# A minibinder for a clostridial DUF2493 protein

The binder covers two neighbouring helical stretches of a DUF2493 domain-containing protein from Clostridia. This surface has a nonpolar centre rimmed by arginines.

Target sequence: MKLLIVGSRSIKEYELEKHIPCEVTMIITGGADGIDALAEQIADKKRISKLVLQPQYELYGRGAPLKRNEKMVELCDMALIVWDGHSRGTEYTLRYAERLGKKVVLVTV

Starting binder, 64 residues: QKKIKDRKALKKAFKEDGDDDFDLIYDYLVEEAGVDEDNPEEISETLANFNPKYAEIIEKALNQ

Computed backbone of the complex, before any changes:
């Protein structure tokens, strides 16, 4: 199972491990600070394969992070979204995942 | 060509087509991505590159 882990850049500490199902074989994340960085650390710690997608600013300008997040949502089987309740980028990703009918676990901190 | 230079015209164009994501993407660009809200040209250009549907909305508004 491919698990997307994304969230607000403002969240520097969070216990992601308790939300990761045992059947996860790949963690997809965006390479940003905050939750993305924690997701990479957990993938490394648990020796789970990771896929890190970078924004393509040359193609999309300042909208590139949102476009990158759309691609990640499309690739995943399930999304774990950790949101500070305010960040627009995370809110957009949540809305996009729901629109595609992906299974979402939302944690608001 | 892909640039609406008036903030009111930009918002009107997307309101008329009933797009659900416009306000959220707009707020992201201004609040998080560092786009100046007094620079509707950059916002419209970004939207036009973001999605072919948005490019069509902008082209339609520019031809009025």
């Amino acid at each position: 199972m491919k698990l997307l882990i994304v969230g607000s850049r403002s969240i520097k500490e969070y216990e992601l491990e308790k939300h990761i199902p045992c059947e996860v074989t790949m963690i997809i994340t965006g390479g940003a600070d905050g939750i993305d960085a924690l997701a990479e650390q957990i993938a490394d710690k648990k020796r789970i394969s990771k896929l890190v997608l970078q924004p393509q600013y040359e193609l999309y300008g300042r909208g590139a992070p949102l476009k990158r997040n759309e691609k990640m949502v499309e690739l995943c089987d399930m999304a774990l979204i950790v949101w500070d309740g305010h960040s627009r980028g995370t809110e957009y990703t949540l809305r996009y995942a729901e629109r595609l009918g992906k299974k979402v676990v939302l944690v608001t901190v | 060509q892909k640039k609406i230079k008036d903030r009111k015209a930009l918002k009107k164009a997307f309101k008329e087509d009933g797009d659900d994501d416009f306000d959220l993407i707009y707020d992201y660009l201004v609040e998080e991505a560092g786009v100046d809200e007094d620079n509707p040209e950059e916002i419209s250009e970004t939207l036009a590159n973001f999605n072919p549907k948005y490019a069509e909305i902008i082209e339609k508004a520019l031809n009025q």

None of these binders has been made or assayed, so all structures and outcomes are computed.

The target's Pro65, Leu66 and Tyr92 form the centre, with Arg62, Arg88, Arg95 and Arg99 around it. The binder lays its second helix across them and adds contacts from its third. Each candidate is built on the working design, the best so far, and compared with it. Mutated residues are always the binder's, and their contact partners the target's.

## The second helix and its neighbours

The first candidate has phenylalanine in place of Tyr28, glutamate in place of Ala33 and isoleucine in place of Val35. Tyr28 rests on Pro65, Leu66, Arg88 and Gly89, while the other two meet Arg62. The variant is predicted to bind more tightly and becomes the working design. Phe28 and Ile35 keep their partners, and Glu33 adds side-chain contact with Arg62 and Pro65. An acid beside arginine and a less polar ring could both help.

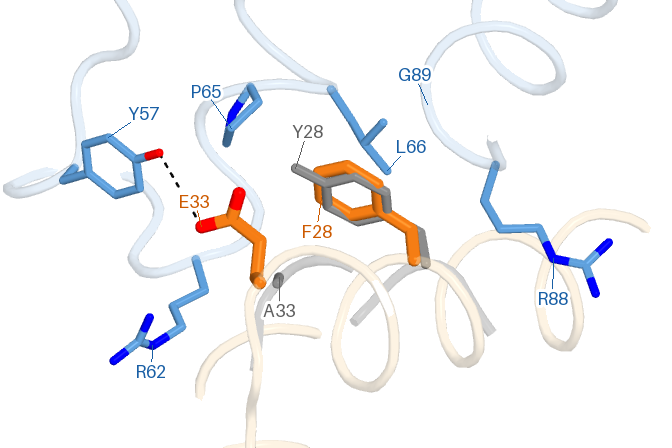
Positions 28 and 33 (old side chains gray, new orange) near the target's Arg62, Pro65 and Leu66 (blue). Throughout, dashed lines are the polar contacts of just the one model drawn; the description keeps to bonds found in a majority of the models.

Next come valine in place of Leu29, tyrosine in place of Glu33 and aspartate in place of Phe50. The first two touch Arg62, and Phe50 lies against Gly63, Leu66, Lys67 and Tyr92. In the model, the set appears to compromise binding severely. No reliable pose emerges, perhaps because a charge replaces a well-packed ring.

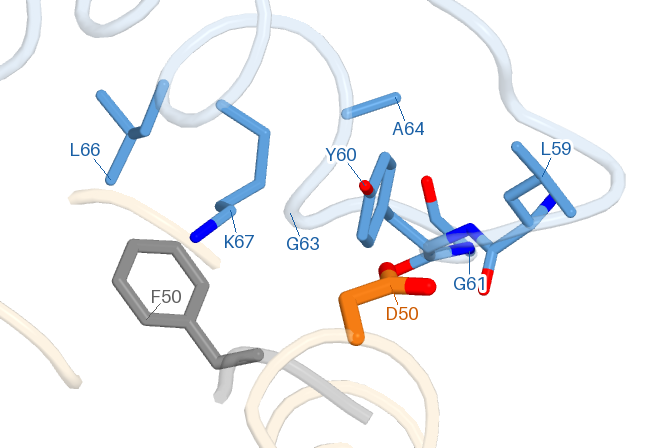
Aspartate in place of Phe50, laid onto the earlier pose, near the target's Gly63, Leu66 and Lys67.

Phenylalanine in place of Leu24, which touches Arg88, Glu91 and Tyr92, is paired with glutamine in place of Glu33, beside Arg62 and Pro65. Predicted binding falls far short of the working design's. Phe24 reaches Arg95 but leaves Arg88 and Tyr92, suggesting a poor fit, and Gln33 lacks both the charge and the Pro65 contact.

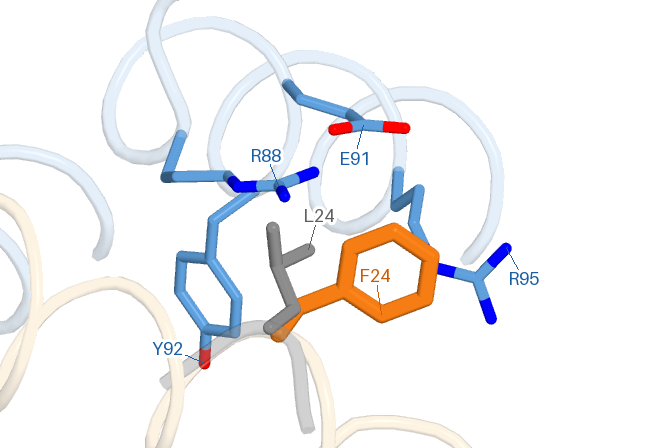
Phenylalanine in place of Leu24, with the target's Arg88, Glu91, Tyr92 and Arg95.

Arginine in place of Asp21 comes with leucine in place of Glu32. Asp21 forms salt bridges to Arg95 and Arg99, and Glu32 hydrogen-bonds to the backbone of Arg88 and Gly89. The computed verdict is a large loss in affinity. The complex has no dependable pose, plausibly because Arg21 would face like charges and leucine's side chain cannot hydrogen-bond.

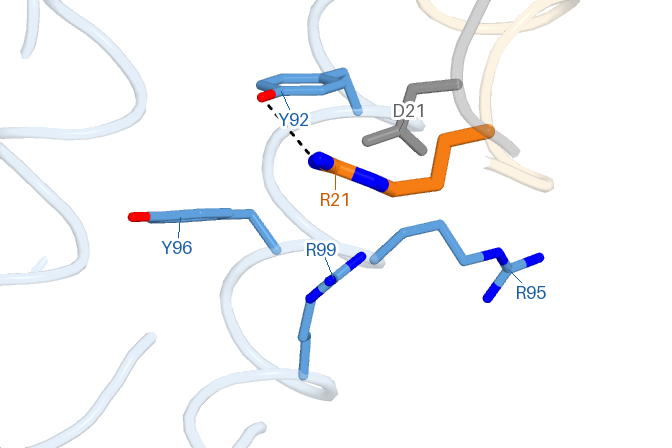
Arginine in place of Asp21, near the target's Tyr92, Arg95 and Arg99.

Another candidate has glutamate in place of Asp17, which has no lasting target contact, and isoleucine in place of Leu24, over Arg88, Glu91 and Tyr92. With both, affinity is expected to rise, and this becomes the working design. Ile24 keeps all three partners and adds Arg95, the likeliest source of the gain, although two other contacts with Arg88 lapse.

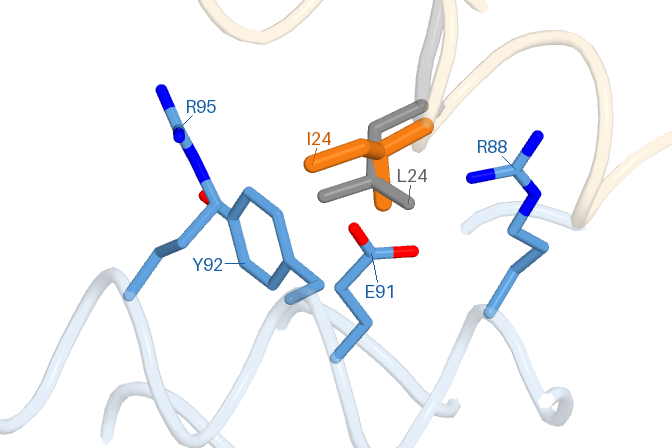
Isoleucine in place of Leu24, with the target's Arg88, Glu91, Tyr92 and Arg95.

Valine in place of Asp19 and phenylalanine in place of Tyr26 alter residues with no steady partner. Together they yield a looser binder in the prediction. Neither gains a partner, and binder Asp20 loses its backbone hydrogen bond to Arg95, so the effect may be indirect.

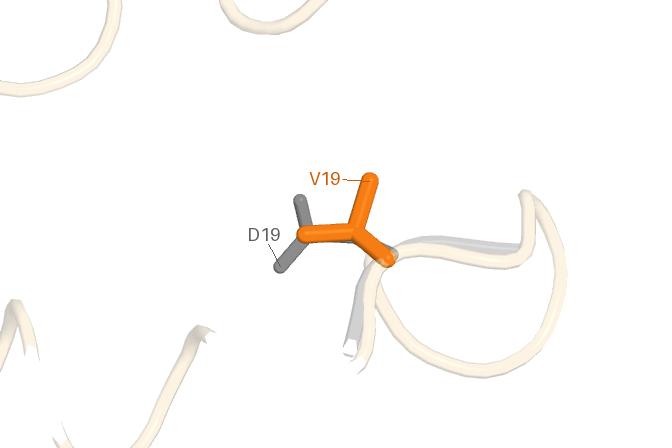
Valine in place of Asp19, with no target residue close enough to draw.

## The third helix and the Arg62 side

Arginine in place of Lys11 and phenylalanine in place of Tyr26, neither in steady contact, accompany leucine in place of Phe50, which touches Gly63, Leu66, Lys67 and Tyr92. This variant is predicted to bind much less tightly. Leu50 no longer reaches Tyr92, probably for want of the broad ring, and binder Asp21 also loses contact with that tyrosine.

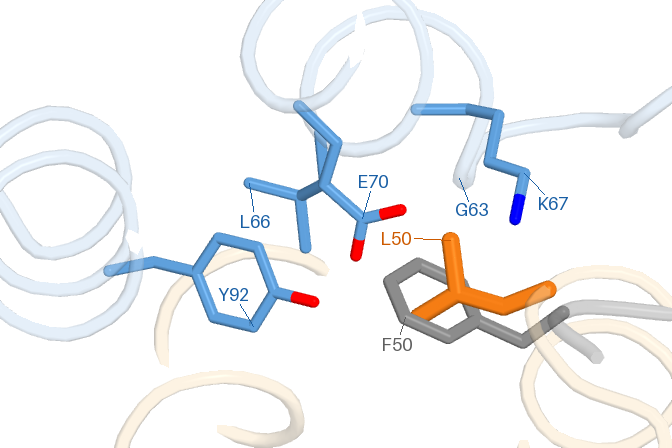
Leucine in place of Phe50, near the target's Leu66, Lys67 and Tyr92.

Leucine in place of Phe50, at the same site, is now paired with threonine in place of Asn51, which only brushes Lys67. The pair appears to weaken modelled binding. Thr51 remains marginal, while Leu50 misses both Leu66 and Tyr92, again suggesting an underfilled site.

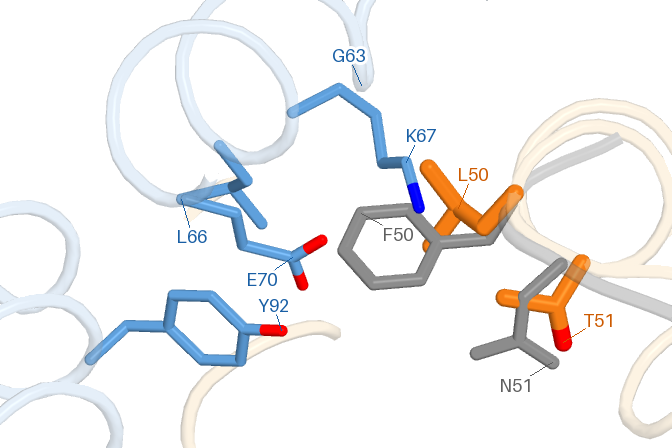
Leucine in place of Phe50 and threonine in place of Asn51, near the target's Leu66 and Lys67.

Tyrosine in place of Phe28 restores the original ring over Pro65 and Leu66, and aspartate in place of Glu32 shortens the acid bonded to the backbone of Arg88 and Gly89. In predicted binding, this candidate trails the working design. Tyr28 keeps the same partners, but Asp32 seems too short to make the hydrogen bonds.

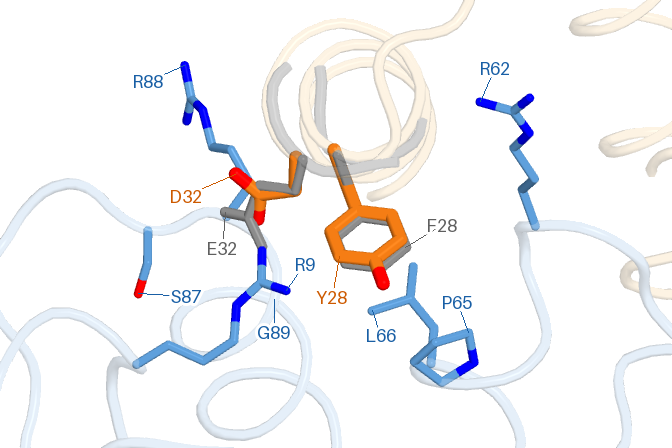
Tyrosine in place of Phe28 and aspartate in place of Glu32, near the target's Pro65, Leu66, Arg88 and Gly89.

Tyrosine in place of Glu33, here salt-bridged to Arg62, comes with phenylalanine in place of Asn49, which grazes Leu59 and Tyr60. The calculation points to a steep loss in affinity. Phe49 settles against Leu59, Tyr60 and Gly61, but the salt bridge goes, as do hydrogen bonds from binder Asp20, Glu32 and Phe50. The added bulk may unseat the binder.

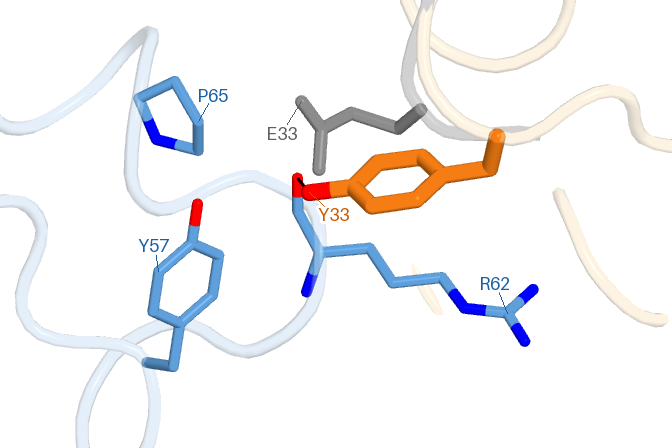
Tyrosine in place of Glu33, with the target's Tyr57, Arg62 and Pro65.

The next candidate has methionine in place of Pro40, which lacks a steady partner, and alanine in place of Asn49, at the edge of Leu59 and Tyr60. Should the binder carry both, its affinity is predicted to rise, so they join the working design. Binder Glu32 regains contact with Arg88, but neither new residue adds a partner, and the contacts leave the gain largely unexplained.

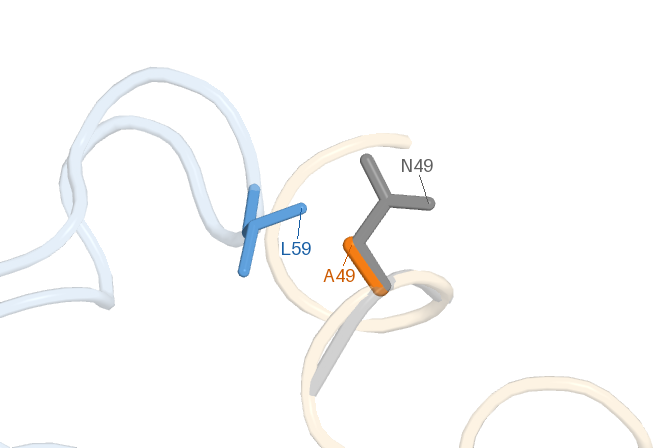
Alanine in place of Asn49, beside the target's Leu59.

Aspartate in place of both Glu32 and Glu33, with valine in place of Phe50, shortens the residues meeting Arg88, Arg62 and the Leu66–Tyr92 patch, respectively. The set yields a far looser binder in the model. Both aspartates lose their hydrogen bonds, and Val50 leaves Leu66 and Tyr92. Reach seems to matter even when charge is preserved.

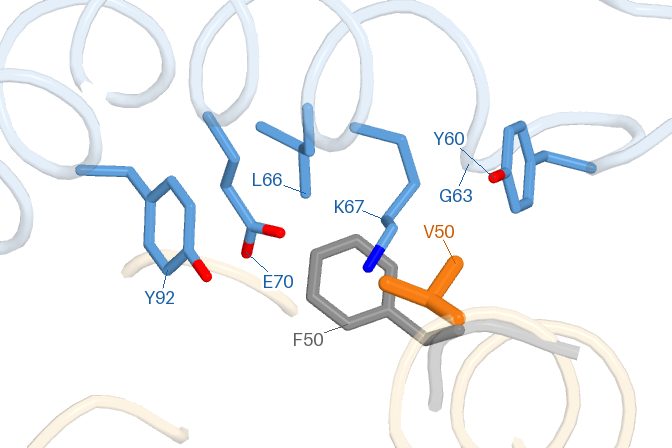
Valine in place of Phe50, near the target's Leu66, Lys67 and Tyr92.

Valine in place of Ala49, just touching Leu59 and Tyr60, accompanies tyrosine in place of Phe50, against Leu66, Lys67 and Tyr92. This variant is expected to bind far less tightly. Val49 contacts Tyr60, and Tyr50 hydrogen-bonds to Glu70 and Tyr92, yet binder Glu32 loses its packing against Ser87 and Arg88. The new bonds may not repay the cost of burying a hydroxyl.

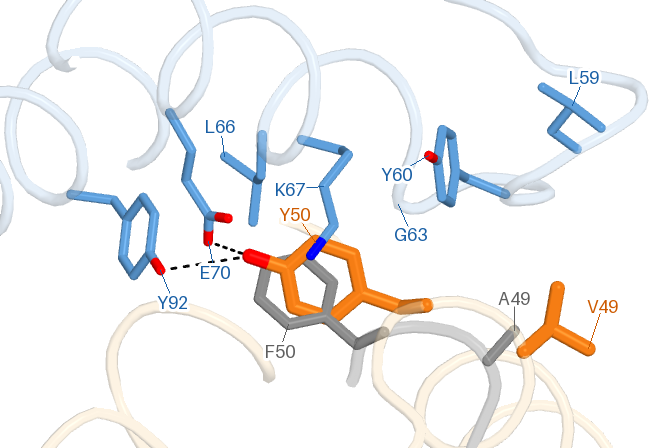
Tyrosine in place of Phe50 and valine in place of Ala49, near the target's Tyr60, Glu70 and Tyr92.

## The centre and its charged rim

Lysine in place of Ile25, which sits on Leu66 and Tyr92, is combined with serine in place of Glu42, a salt-bridge partner of Arg62. By the calculation, these appear to compromise binding. Lys25 keeps both neighbours but brings charge to a nonpolar spot, and Ser42 loses the bridge. Either could be responsible.

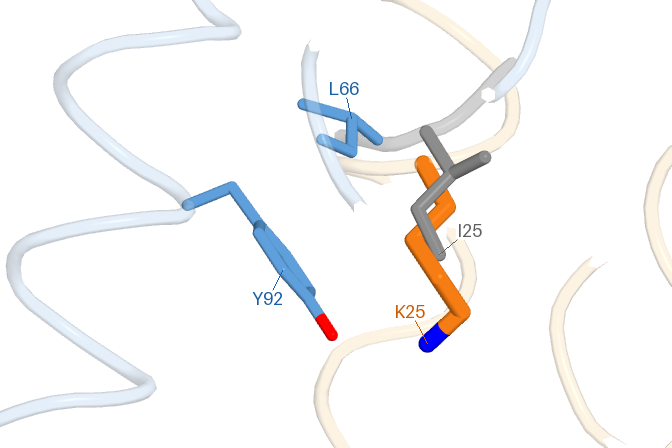
Lysine in place of Ile25, with the target's Leu66 and Tyr92.

Glutamine in place of Glu32 and methionine in place of Glu33 remove the acids facing Arg88 and Arg62. The variant underperforms the working design in predicted binding. Met33 spreads across Tyr57, Arg62 and Pro65, but Gln32 loses the hydrogen bond despite matching glutamate's length, which suggests that charge counts too.

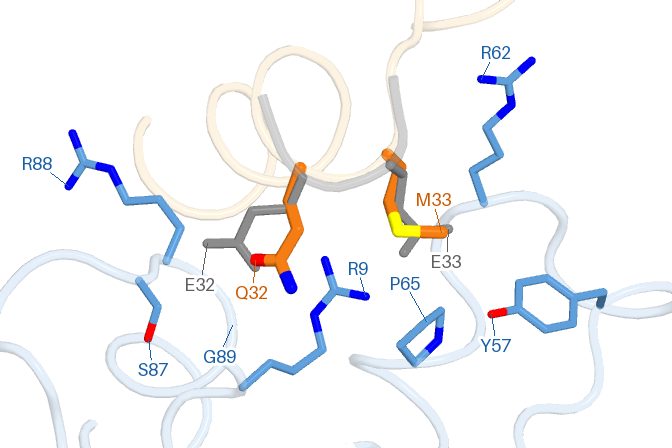
Glutamine in place of Glu32 and methionine in place of Glu33, near the target's Arg62, Pro65 and Arg88.

Glutamate in place of Asp20, whose backbone bonds to Arg95, comes with aspartate in place of Ile35, which leans on Arg62. The model's reading is a loss in affinity. Glu20 trades its hydrogen bond for a salt bridge, Asp35 finds no steady partner, and binder Glu32 loses its hold on Arg88. Position 35 may need nonpolar packing against the arginine more than an opposite charge.

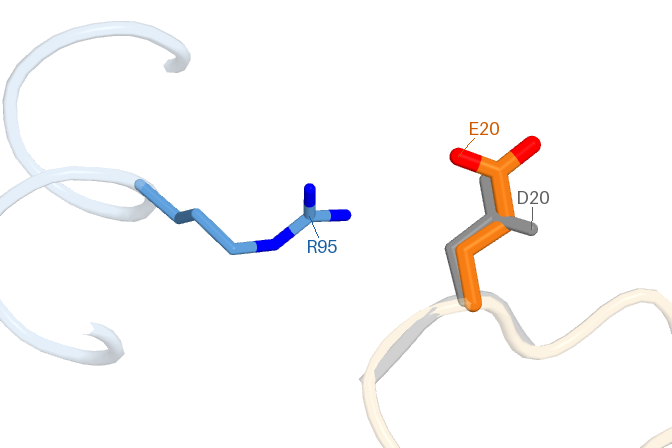
Glutamate in place of Asp20, beside the target's Arg95.

Aspartate in place of Ile24, which spans Arg88, Glu91, Tyr92 and Arg95, is tried with tryptophan in place of Asp27, salt-bridged to Arg88. With these, predicted affinity falls sharply. Asp24 pairs with Arg95 but lies close to Glu91, which probably repels it. Trp27 touches Arg88 without the bridge.

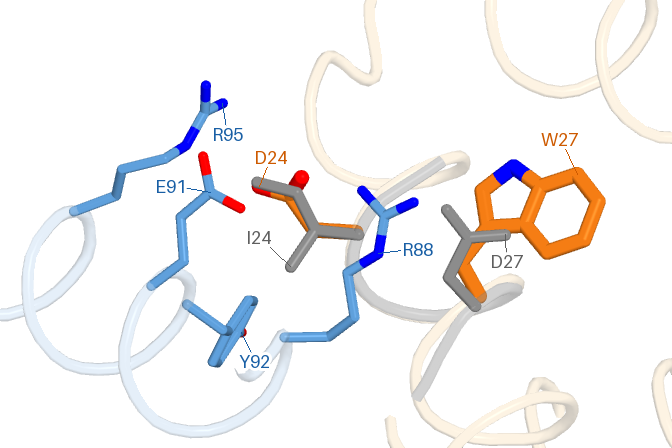
Aspartate in place of Ile24 and tryptophan in place of Asp27, near the target's Arg88, Glu91 and Arg95.

Proline in place of Asp23, which skims Arg88, accompanies isoleucine in place of Phe50, against Leu66, Lys67 and Tyr92. The computed result is a looser binder. Ile50 keeps the backbone bond to Lys67 but packs only against Gly63, apparently too small for the site. Pro23 has no steady partner and may strain its helix.

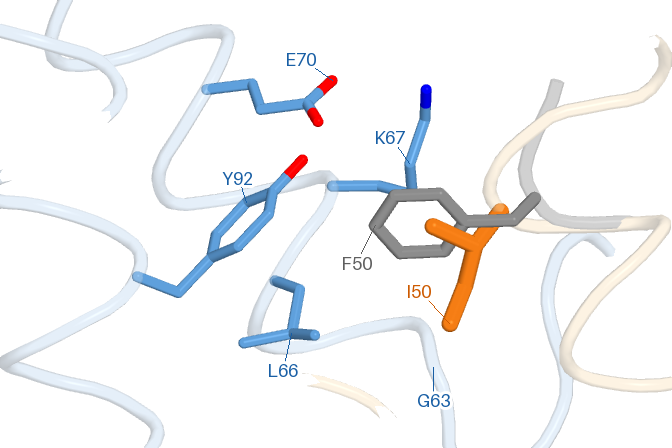
Isoleucine in place of Phe50, near the target's Gly63, Leu66 and Tyr92.

Leucine in place of Asp23, at the fringe of Arg88, is paired with methionine in place of Phe28, which covers Pro65, Leu66 and Gly89. This candidate is predicted to bind much more weakly. Leu23 makes no lasting contact, and Met28 touches Leu66 and Arg88 but leaves Pro65 and Gly89. A flexible chain probably covers them less well than a flat ring.

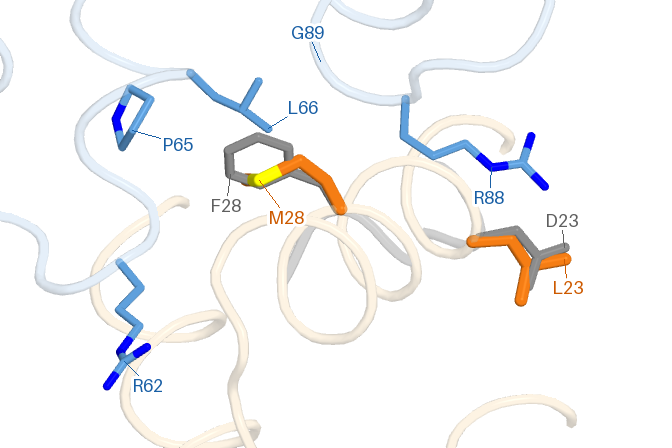
Methionine in place of Phe28 and leucine in place of Asp23, near the target's Pro65, Leu66 and Arg88.

## What the surface wants

The best design carries Glu17, Ile24, Phe28, Glu33, Ile35, Met40 and Ala49. It has a confidently modelled interface and is predicted to bind far better than the starting binder.

Final sequence: QKKIKDRKALKKAFKEEGDDDFDIIYDFLVEEEGIDEDNMEEISETLAAFNPKYAEIIEKALNQ

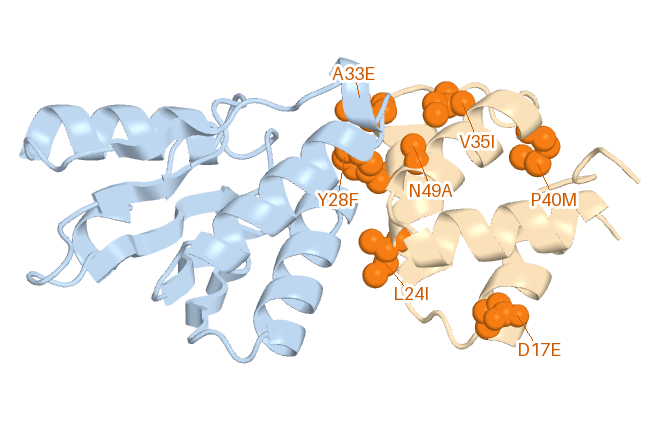
The final complex, with the target pale blue, the binder pale orange and side chains that differ from the start as orange spheres.

Every candidate combines mutations, so preferences at single positions are inferences. At the centre, the predictions favor phenylalanine at binder positions 28 and 50 and isoleucine at 24 and 25, covering the target's Pro65, Leu66 and Tyr92. Every candidate that replaces Phe50 fares worse.

Around the rim, they favor binder acids facing target arginines: Asp21 for Arg95 and Arg99, Asp27 and Glu32 for Arg88, and Glu33 and Glu42 for Arg62. The binder's Leu29 and Ile35 supply nonpolar packing against Arg62, and its Asp20 backbone bond to Arg95 seems worth preserving, since many weaker candidates lose it.

The predictions argue against charge at binder positions 24, 25, 35 and 50, a basic residue at 21, shorter or neutral side chains at 32 and 33, and extra bulk at 24 or 49.